# Mutating a nanobody against a Paenibacillus carbohydrate-binding domain protein

The target is a carbohydrate-binding domain-containing protein from Paenibacillus. Its binding site includes a stretch from H59 to E74, a region from I165 to F175, and a loop from V184 to H187. The binder is a 116-residue nanobody, numbered sequentially along its chain, as is the target. All structures and changes in binding described here are computed, not measured.

Target sequence: MRYVCRKVEGPIESVKWDGLEAVSLVQVVSGEAARLQTSVKVCWSEDALMVRFDCEDDHRVATMTERDAPLYQEDVVEIFLDAAGKGRQYREFVISPRNIVYDASIGNDGEGNIDINVGWNAEGLQTSVIEGESGAWACELYIPFINFDAVPVVGTEWRSNMYRIDDDKQGNRHFWSWSPIGSVHFHLPKHFGTLVFAE

Starting nanobody sequence: QVQLVESGGGLVRTGGSLRLSCAASGSTSRNYMVKWYRQAPGLQREWIATIISRGATRYASSVEGRFTGSRENEETVYLYLNNLEPEDTAVYYCEVFVYLTYEFYWGQGTQVTVSS

A model of the two together, with the target as the first chain:
């Protein structure tokens, strides 16, 4: 899976999202269509990665109100960013429909041992949740590059995946991703897609 | 490895109460989700309650106001069934999802029978 991440000017508020290519999330295990459409767009500026999720929705489950609460137990969107591309050290960003943030630094030794540092907090991270019609919602993230070991240039490739967890009215949890991974275990970086930084 | 033991089912009259328990032992850590389901003969399994690690609970509309879930400790979750009706007769199951290992576990079920 590859996504061409276009460079844009100005702050996230000025991004013309309608002009950018979208990816759709699919069932994380099978790769089949999700019951609710989720479209994701990614672009970058000199200073930050900018991400927008557009979520169809019919039932929201989001009760937590504290930063770094375990939001992934309820409805969320997520992005994993592996700037080095080695599957060893990456950042996890989790946003609820209430605009509550969970961010963490992940160590993954590739042997099944995962170290989650919830105490890591992204500097200058900005998030918003925007209400749409008929229960739909959008989430925007502004993620400054100061939170990574290197600033991308044109031609840089990052490894990434994008996820959504959705509880339905029947209490079933649904797990969706950009790059299907064959498992509900989101920390499998060998299955991540590639963000290609471009003009 | 997680082992689940459901208990607390039994025979009760209409209007009665029961307390079901879901005891999870092994390498669950504190970070797991418990869901309760029930299945009456000839019907599909129905979700009835979700209890998450921070104590928040959610209920299916069919049981809201009558059933209450709570986390007793790191290993045990209760489901209080109040004002039981014959339509509540089913086998009740707990499901544990362990976030660290991304594994699902199911108990063997506990029978609840509500007599007229």
């Amino acid at each position: 899976m590859r996504y061409v991440c276009r460079k844009v000017e100005g702050p996230i508020e000025s991004v013309k999202w309608d002009g950018l290519e979208a990816v759709s999330l699919v069932q994380v295990v099978s790769g089949e269509a999700a019951r609710l459409q989720t479209s994701v767009k990614v672009c970058w500026s000199e200073d930050a990665l900018m991400v927008r999720f557009d979520c169809e929705d019919d039932h929201r489950v989001a009760t937590m109100t504290e930063r770094d609460a375990p939001l992934y137990q309820e409805d969320v969107v997520e992005i994993f960013l592996d700037a080095a591309g080695k599957g060893r050290q990456y950042r996890e960003f989790v946003i609820s429909p209430r605009n509550i943030v969970y961010d963490a630094s992940i160590g993954n030794d590739g042997e099944g041992n995962i170290d989650i540092n919830v105490g890591w907090n992204a500097e200058g991270l900005q998030t918003s949740v925007i209400e749409g019609e008929s229960g739909a919602w959008a989430c925007e993230l502004y993620i400054p590059f100061i939170n990574f070991d290197a600033v991308p240039v044109v031609g840089t490739e990052w490894r990434s995946n994008m996820y959504r967890i959705d509880d339905d009215k029947q209490g079933n949890r649904h797990f969706w991703s950009w790059s299907p991974i064959g498992s509900v275990h989101f920390h499998l970086p060998k299955h991540f897609g590639t963000l290609v930084f471009a003009e | 490895q997680v082992q689940l033991v459901e208990s607390g089912g039994g025979l009760v009259r209409t209007g009665g109460s029961l307390r079901l328990s879901c005891a999870a032992s092994g390498s669950t850590s504190r970070n797991y989700m418990v869901k309760w389901y029930r299945q009456a003969p000839g019907l599909q399994r129905e979700w009835i309650a979700t209890i998450i690690s921070r104590g928040a609970t959610r209920y299916a509309s069919s049981v809201e106001g009558r059933f209450t879930g709570s986390r007793e400790n790191e290993e045990t979750v209760y489901l209080y069934l109040n004002n039981l009706e014959p339509e509540d007769t089913a086998v009740y199951y707990c499901e544990v999802f362990v976030y660290l290992t991304y594994e699902f576990y199911w108990g063997q079920g506990t029978q609840v029978t509500v007599s007229s």

Each candidate is one mutation of the current lead, which is initially the starting nanobody.

1. The binder's Y102, in CDR3, rests against target V184, H185 and H187. Is Y to W at position 102 affinity-enhancing, affinity-reducing or affinity-neutral? Prediction: affinity-reducing. The model cannot place this candidate reliably on the target. The larger double ring may be hard to accommodate beside the loop.

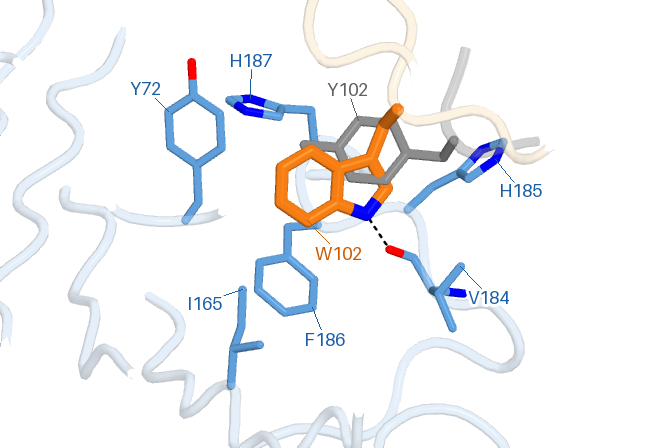
Y to W at position 102 is shown near target V184, H185 and H187, with the old side chain gray, the new one orange and target residues blue. Dashes in these pictures mark polar contacts in a single prediction; the discussion ignores those that don't recur across predictions.

2. Y to L at position 102 puts a branched hydrocarbon in place of the ring touching target V184, H185 and H187. Would dropping it from the panel mean missing a better binder? Prediction: no, binding declines. No dependable complex emerges, so hydrophobic character alone seems insufficient here.

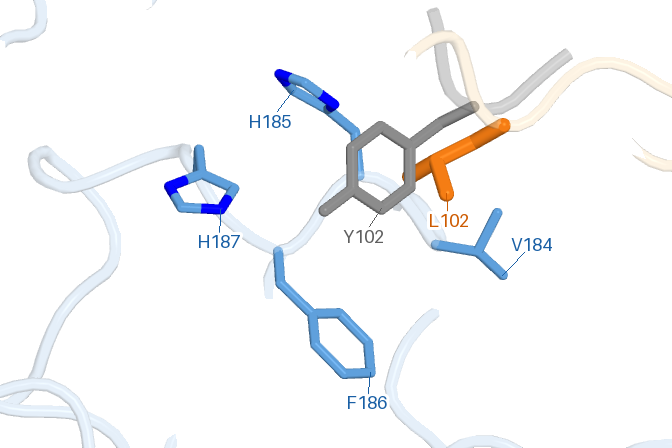
Y to L at position 102 is shown with target residues V184 to H187.

3. Does Y to R at position 102, which offers a long, positive side chain where tyrosine meets the same target loop, make the binder less effective? Prediction: yes, less effective. Its placement is uncertain, leaving no contacts to explain the decline.

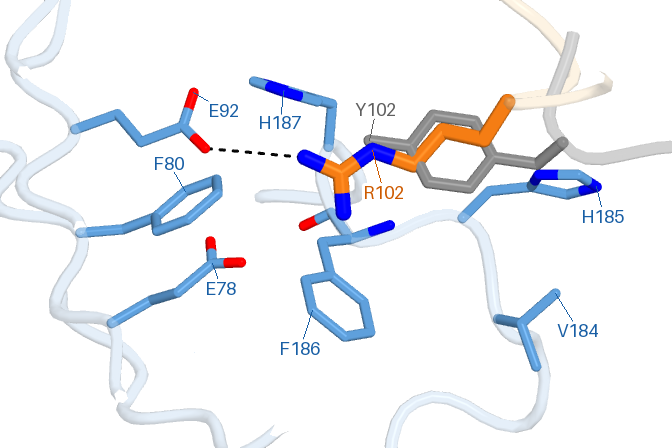
Y to R at position 102 is shown with target E78, E92 and V184 to H187.

4. Isoleucine branches closer to the backbone than the tyrosine lying against target V184, H185 and H187. What does Y to I at position 102 do to the interaction? Prediction: it loosens it. As with leucine, no trustworthy arrangement is found, suggesting that moving the branch does not help.

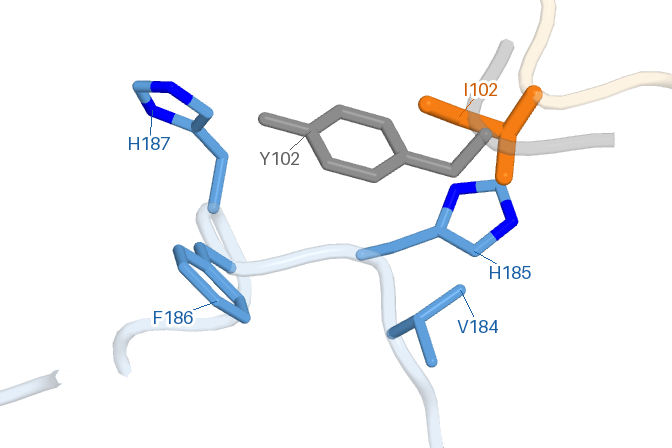
Y to I at position 102 is shown beside target residues V184 to H187.

5. Y to N at position 102 swaps the ring on that target loop for a small, polar amide. Does this enhance affinity, reduce it or leave it unchanged? Prediction: it reduces affinity. The binding geometry is unresolved, so nothing shows whether the amide finds a hydrogen-bond partner.

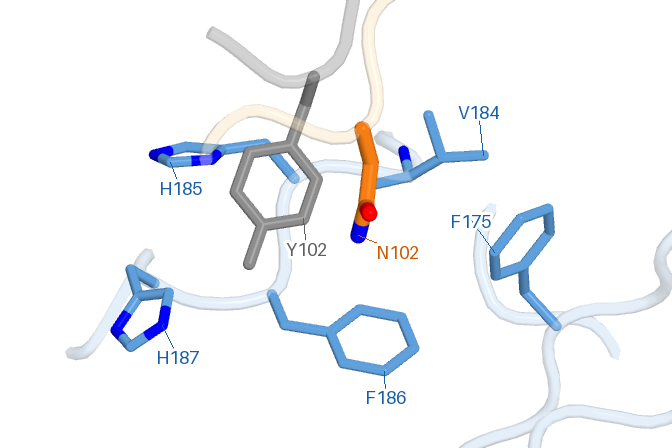
Y to N at position 102 is shown with target F175 and V184 to H187.

6. The binder's R58, in CDR2, lies against target V61 and forms a salt bridge with D167. Would skipping R to K at position 58 mean missing a better binder? Prediction: no, binding weakens. The candidate has no convincing docked position. Lysine keeps the charge, so arginine's reach and broad, flat tip probably matter too.

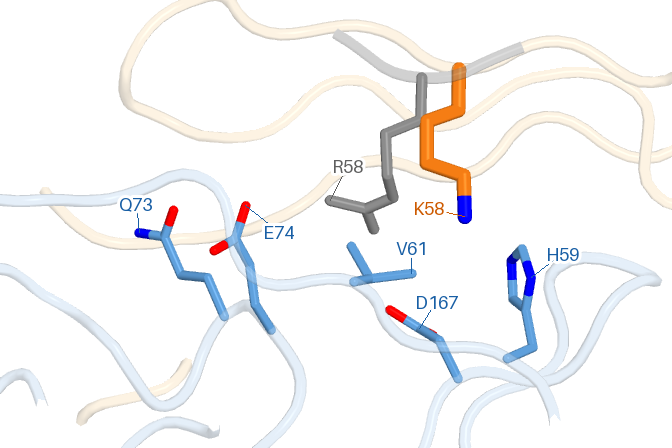
R to K at position 58 is shown with target H59, V61 and D167.

7. The binder's M33, in CDR1, nestles against target Q73 and R173. Does M to L at position 33 render the binder less effective? Prediction: yes, less effective. The modelled complex becomes unreliable. Flexible, unbranched methionine may fit between these long side chains in a way leucine cannot.

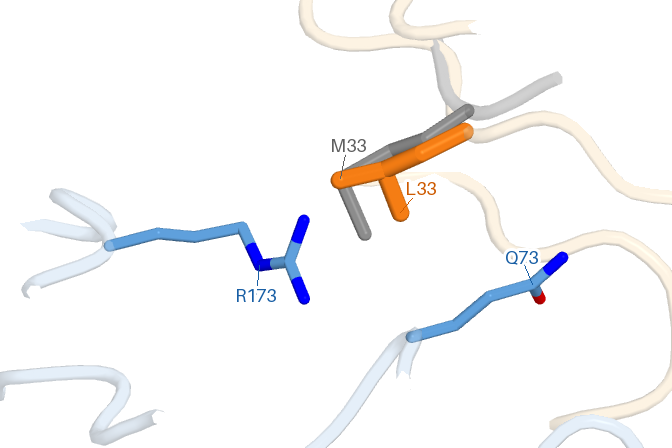
M to L at position 33 is shown with target Q73 and R173.

8. Say what Y to H at position 102, a smaller and more polar ring where tyrosine contacts target V184, H185 and H187, does to the interaction. Prediction: it loosens the interaction. Again the binder cannot be placed with confidence. Simply keeping an aromatic ring appears not to be enough.

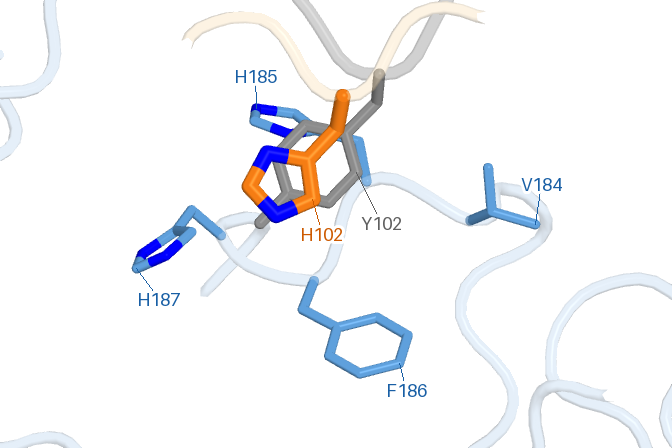
Y to H at position 102 is shown next to target residues V184 to H187.

9. The binder's K35, in CDR1, hydrogen-bonds to the backbone of target G171 and sits against R173, which is also positive. Categorise K to W at position 35: affinity-enhancing, affinity-reducing or affinity-neutral? Prediction: affinity-reducing. No credible binding mode is found. Losing lysine's hydrogen bond and adding bulk may outweigh any relief from charge repulsion.

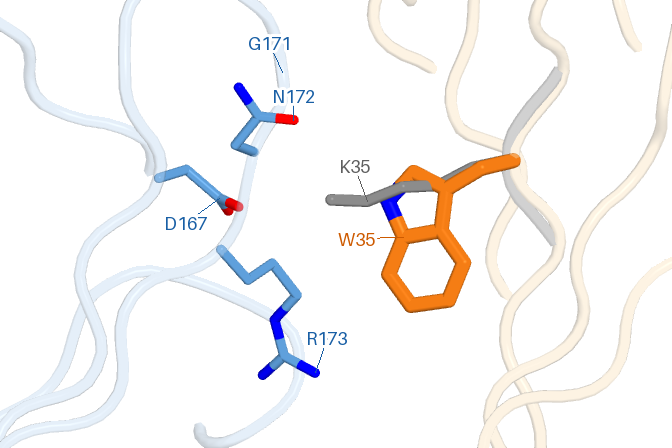
K to W at position 35 is shown near target G171 and R173, with the variant laid onto the earlier design's pose.

10. The binder's R54, in CDR2, makes a salt bridge with target E66 and touches P70. Would leaving out R to F at position 54 mean missing a better binder? Prediction: no, it binds about the same. Phenylalanine lies against target M64, A69 and P70, and this nonpolar contact plausibly offsets the lost salt bridge. The current lead keeps R54.

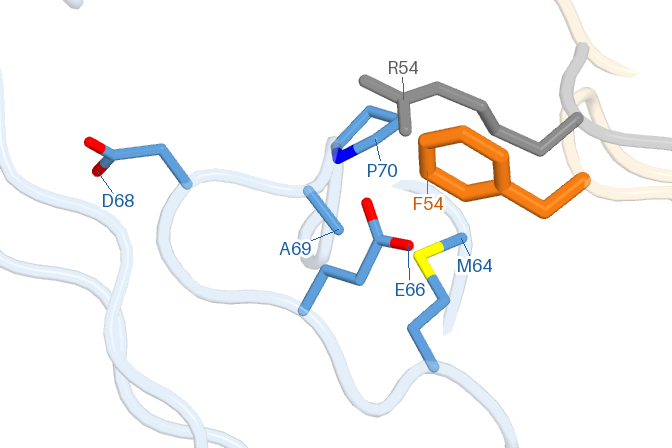
R to F at position 54 is shown with target M64, E66, A69 and P70.

11. The binder's N31, in CDR1, hydrogen-bonds to target Y72 and Q73. Does N to L at position 31 make the binder less effective? Prediction: yes, less effective. The model settles on no reliable complex. Leucine is similar in size but nonpolar, which may suit this polar spot poorly.

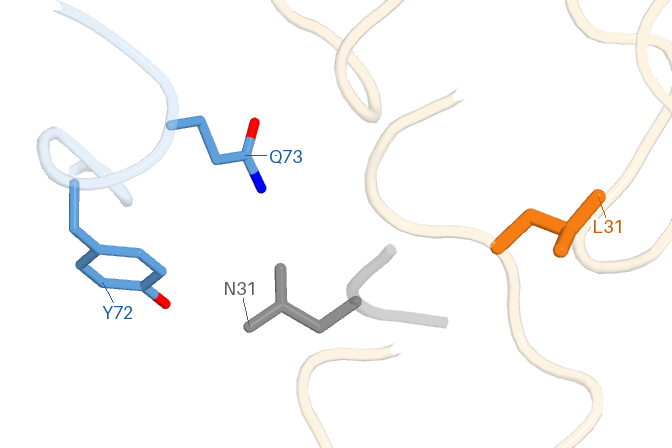
N to L at position 31 is shown near target Y72 and Q73, with the variant laid onto the earlier design's pose.

12. The binder's F97, in CDR3, only grazes target R173 and V184. What does F to T at position 97 do to the interaction? Prediction: nothing notable; the interaction holds. Threonine just brushes R173. The binder's Y99 and L100 gain contact with target I116, its Y102 leaves H185 and H187, and its N31 bonds to Q73 through the backbone instead of the side chain. These shifts seem to cancel, and the current lead keeps F97.

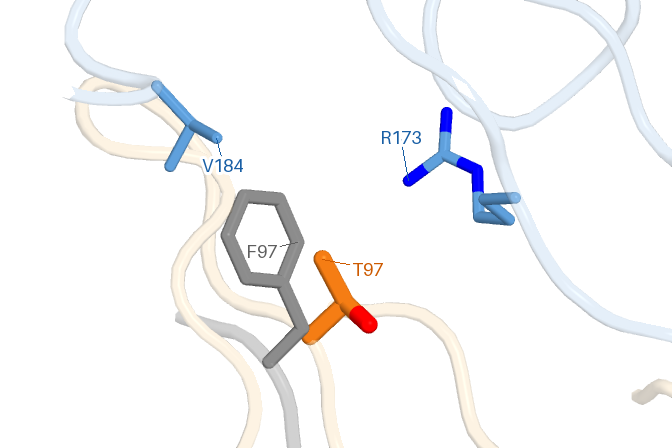
F to T at position 97 is shown with target R173 and V184.

13. Y to G at position 102 removes the side chain that rests on target V184, H185 and H187. Is it affinity-enhancing, affinity-reducing or affinity-neutral? Prediction: affinity-enhancing. Glycine makes only faint contact with V184 and H185, but the binder's F97 now packs against target F175 and V184, and the backbone of its L100 hydrogen-bonds to H185. Having no side chain may give CDR3 room or flexibility that the other replacements do not. This candidate becomes the current lead.

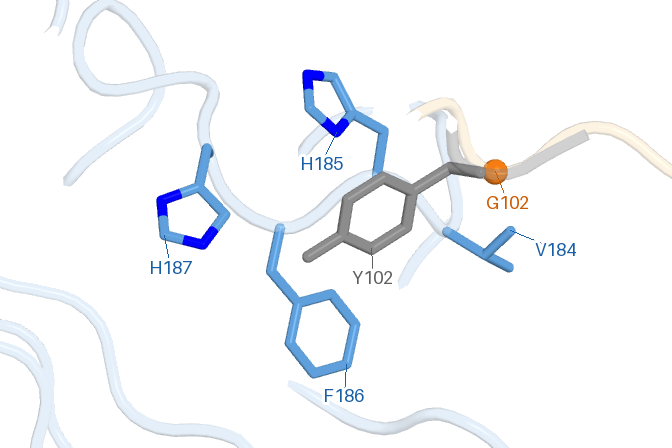
Y to G at position 102 is shown with target residues V184 to H187.

14. The binder's Y99, in CDR3, leans on target Y72 and Q73. Would dropping Y to H at position 99 mean missing a better binder? Prediction: yes, keep it; it binds better. Histidine retains the Y72 contact but not the one with Q73. The binder's N31 loses its side-chain hydrogen bonds to both and gains a backbone bond to Q73. The smaller ring may fit more easily, though these contacts do not clearly explain the gain. The current lead now carries H99 and G102.

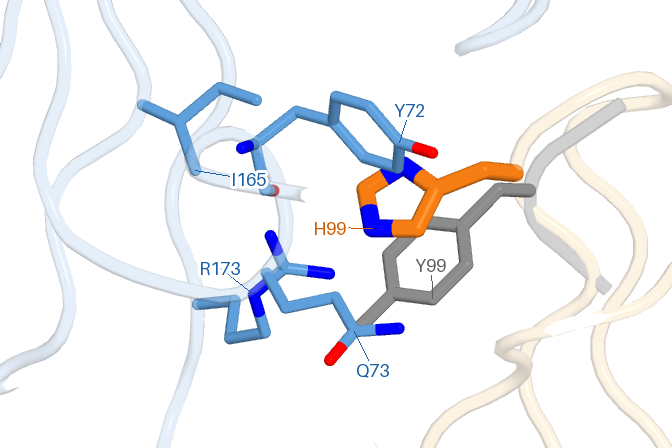
Y to H at position 99 is shown with target Y72, Q73, I165 and R173.

15. The binder's I52, in CDR2, sits against target M64, Q73 and E74. Does I to N at position 52 render the binder less effective? Prediction: no, far more effective. Asparagine hydrogen-bonds to target T63 and E74 while still touching M64. The binder's R54 also reaches target M64 and its H99 reaches F186, although its A56 loses a backbone hydrogen bond to T63. The amide probably satisfies polar groups that isoleucine could only cover. This mutation joins the current lead.

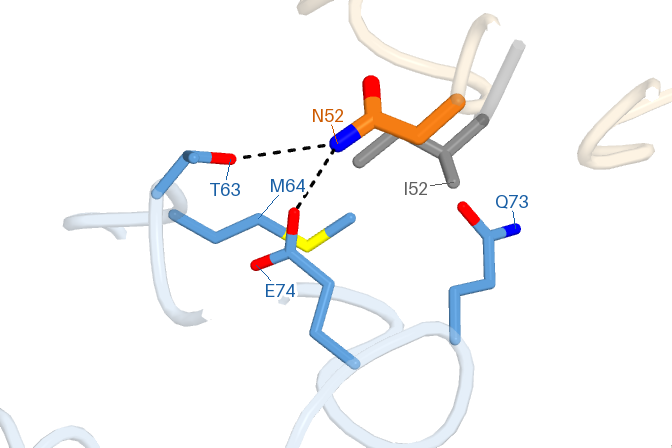
I to N at position 52 is shown with target T63, M64, Q73 and E74.

The best design overall combines N52, H99 and G102. It is predicted to bind far better than the starting nanobody, and its interface is modelled with confidence.

Final nanobody sequence: QVQLVESGGGLVRTGGSLRLSCAASGSTSRNYMVKWYRQAPGLQREWIATINSRGATRYASSVEGRFTGSRENEETVYLYLNNLEPEDTAVYYCEVFVHLTGEFYWGQGTQVTVSS

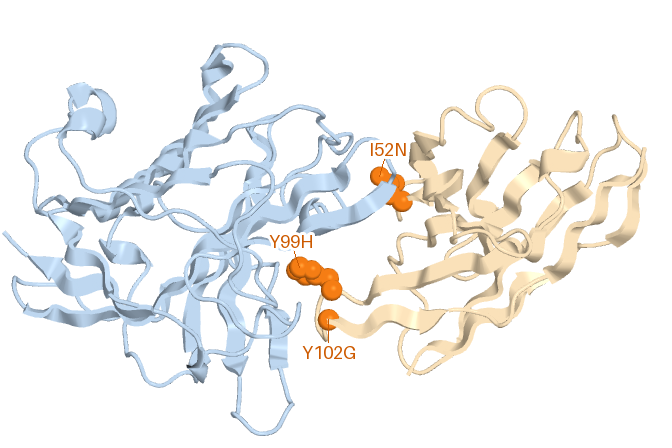
The whole final complex is shown with the target pale blue, the binder pale orange and side chains that differ from the start as orange spheres.

What does this target want from a binder? In CDR2, the predictions favor a small amide at position 52 to bond with target T63 and E74, alongside S53 bonding to Q73 and arginine at 58 pairing with D167. Position 54 accepts either arginine, for target E66, or phenylalanine, for the neighboring nonpolar patch.

Across the rest of the interface, they favor keeping polar N31, flexible M33 against target Q73 and R173, and K35 bonding to the G171 backbone. The framework's W47, never varied, covers target Q170 and G171. In CDR3, the favored arrangement has glycine at 102 and histidine at 99 against target Y72 and F186, with hydrophobic F97 on F175 and V184 and L100 on I114 and I116.

The predictions argue against leucine at 31 or 33, tryptophan at 35, lysine at 58, and replacing the tyrosine at 102 with W, L, R, I, N or H.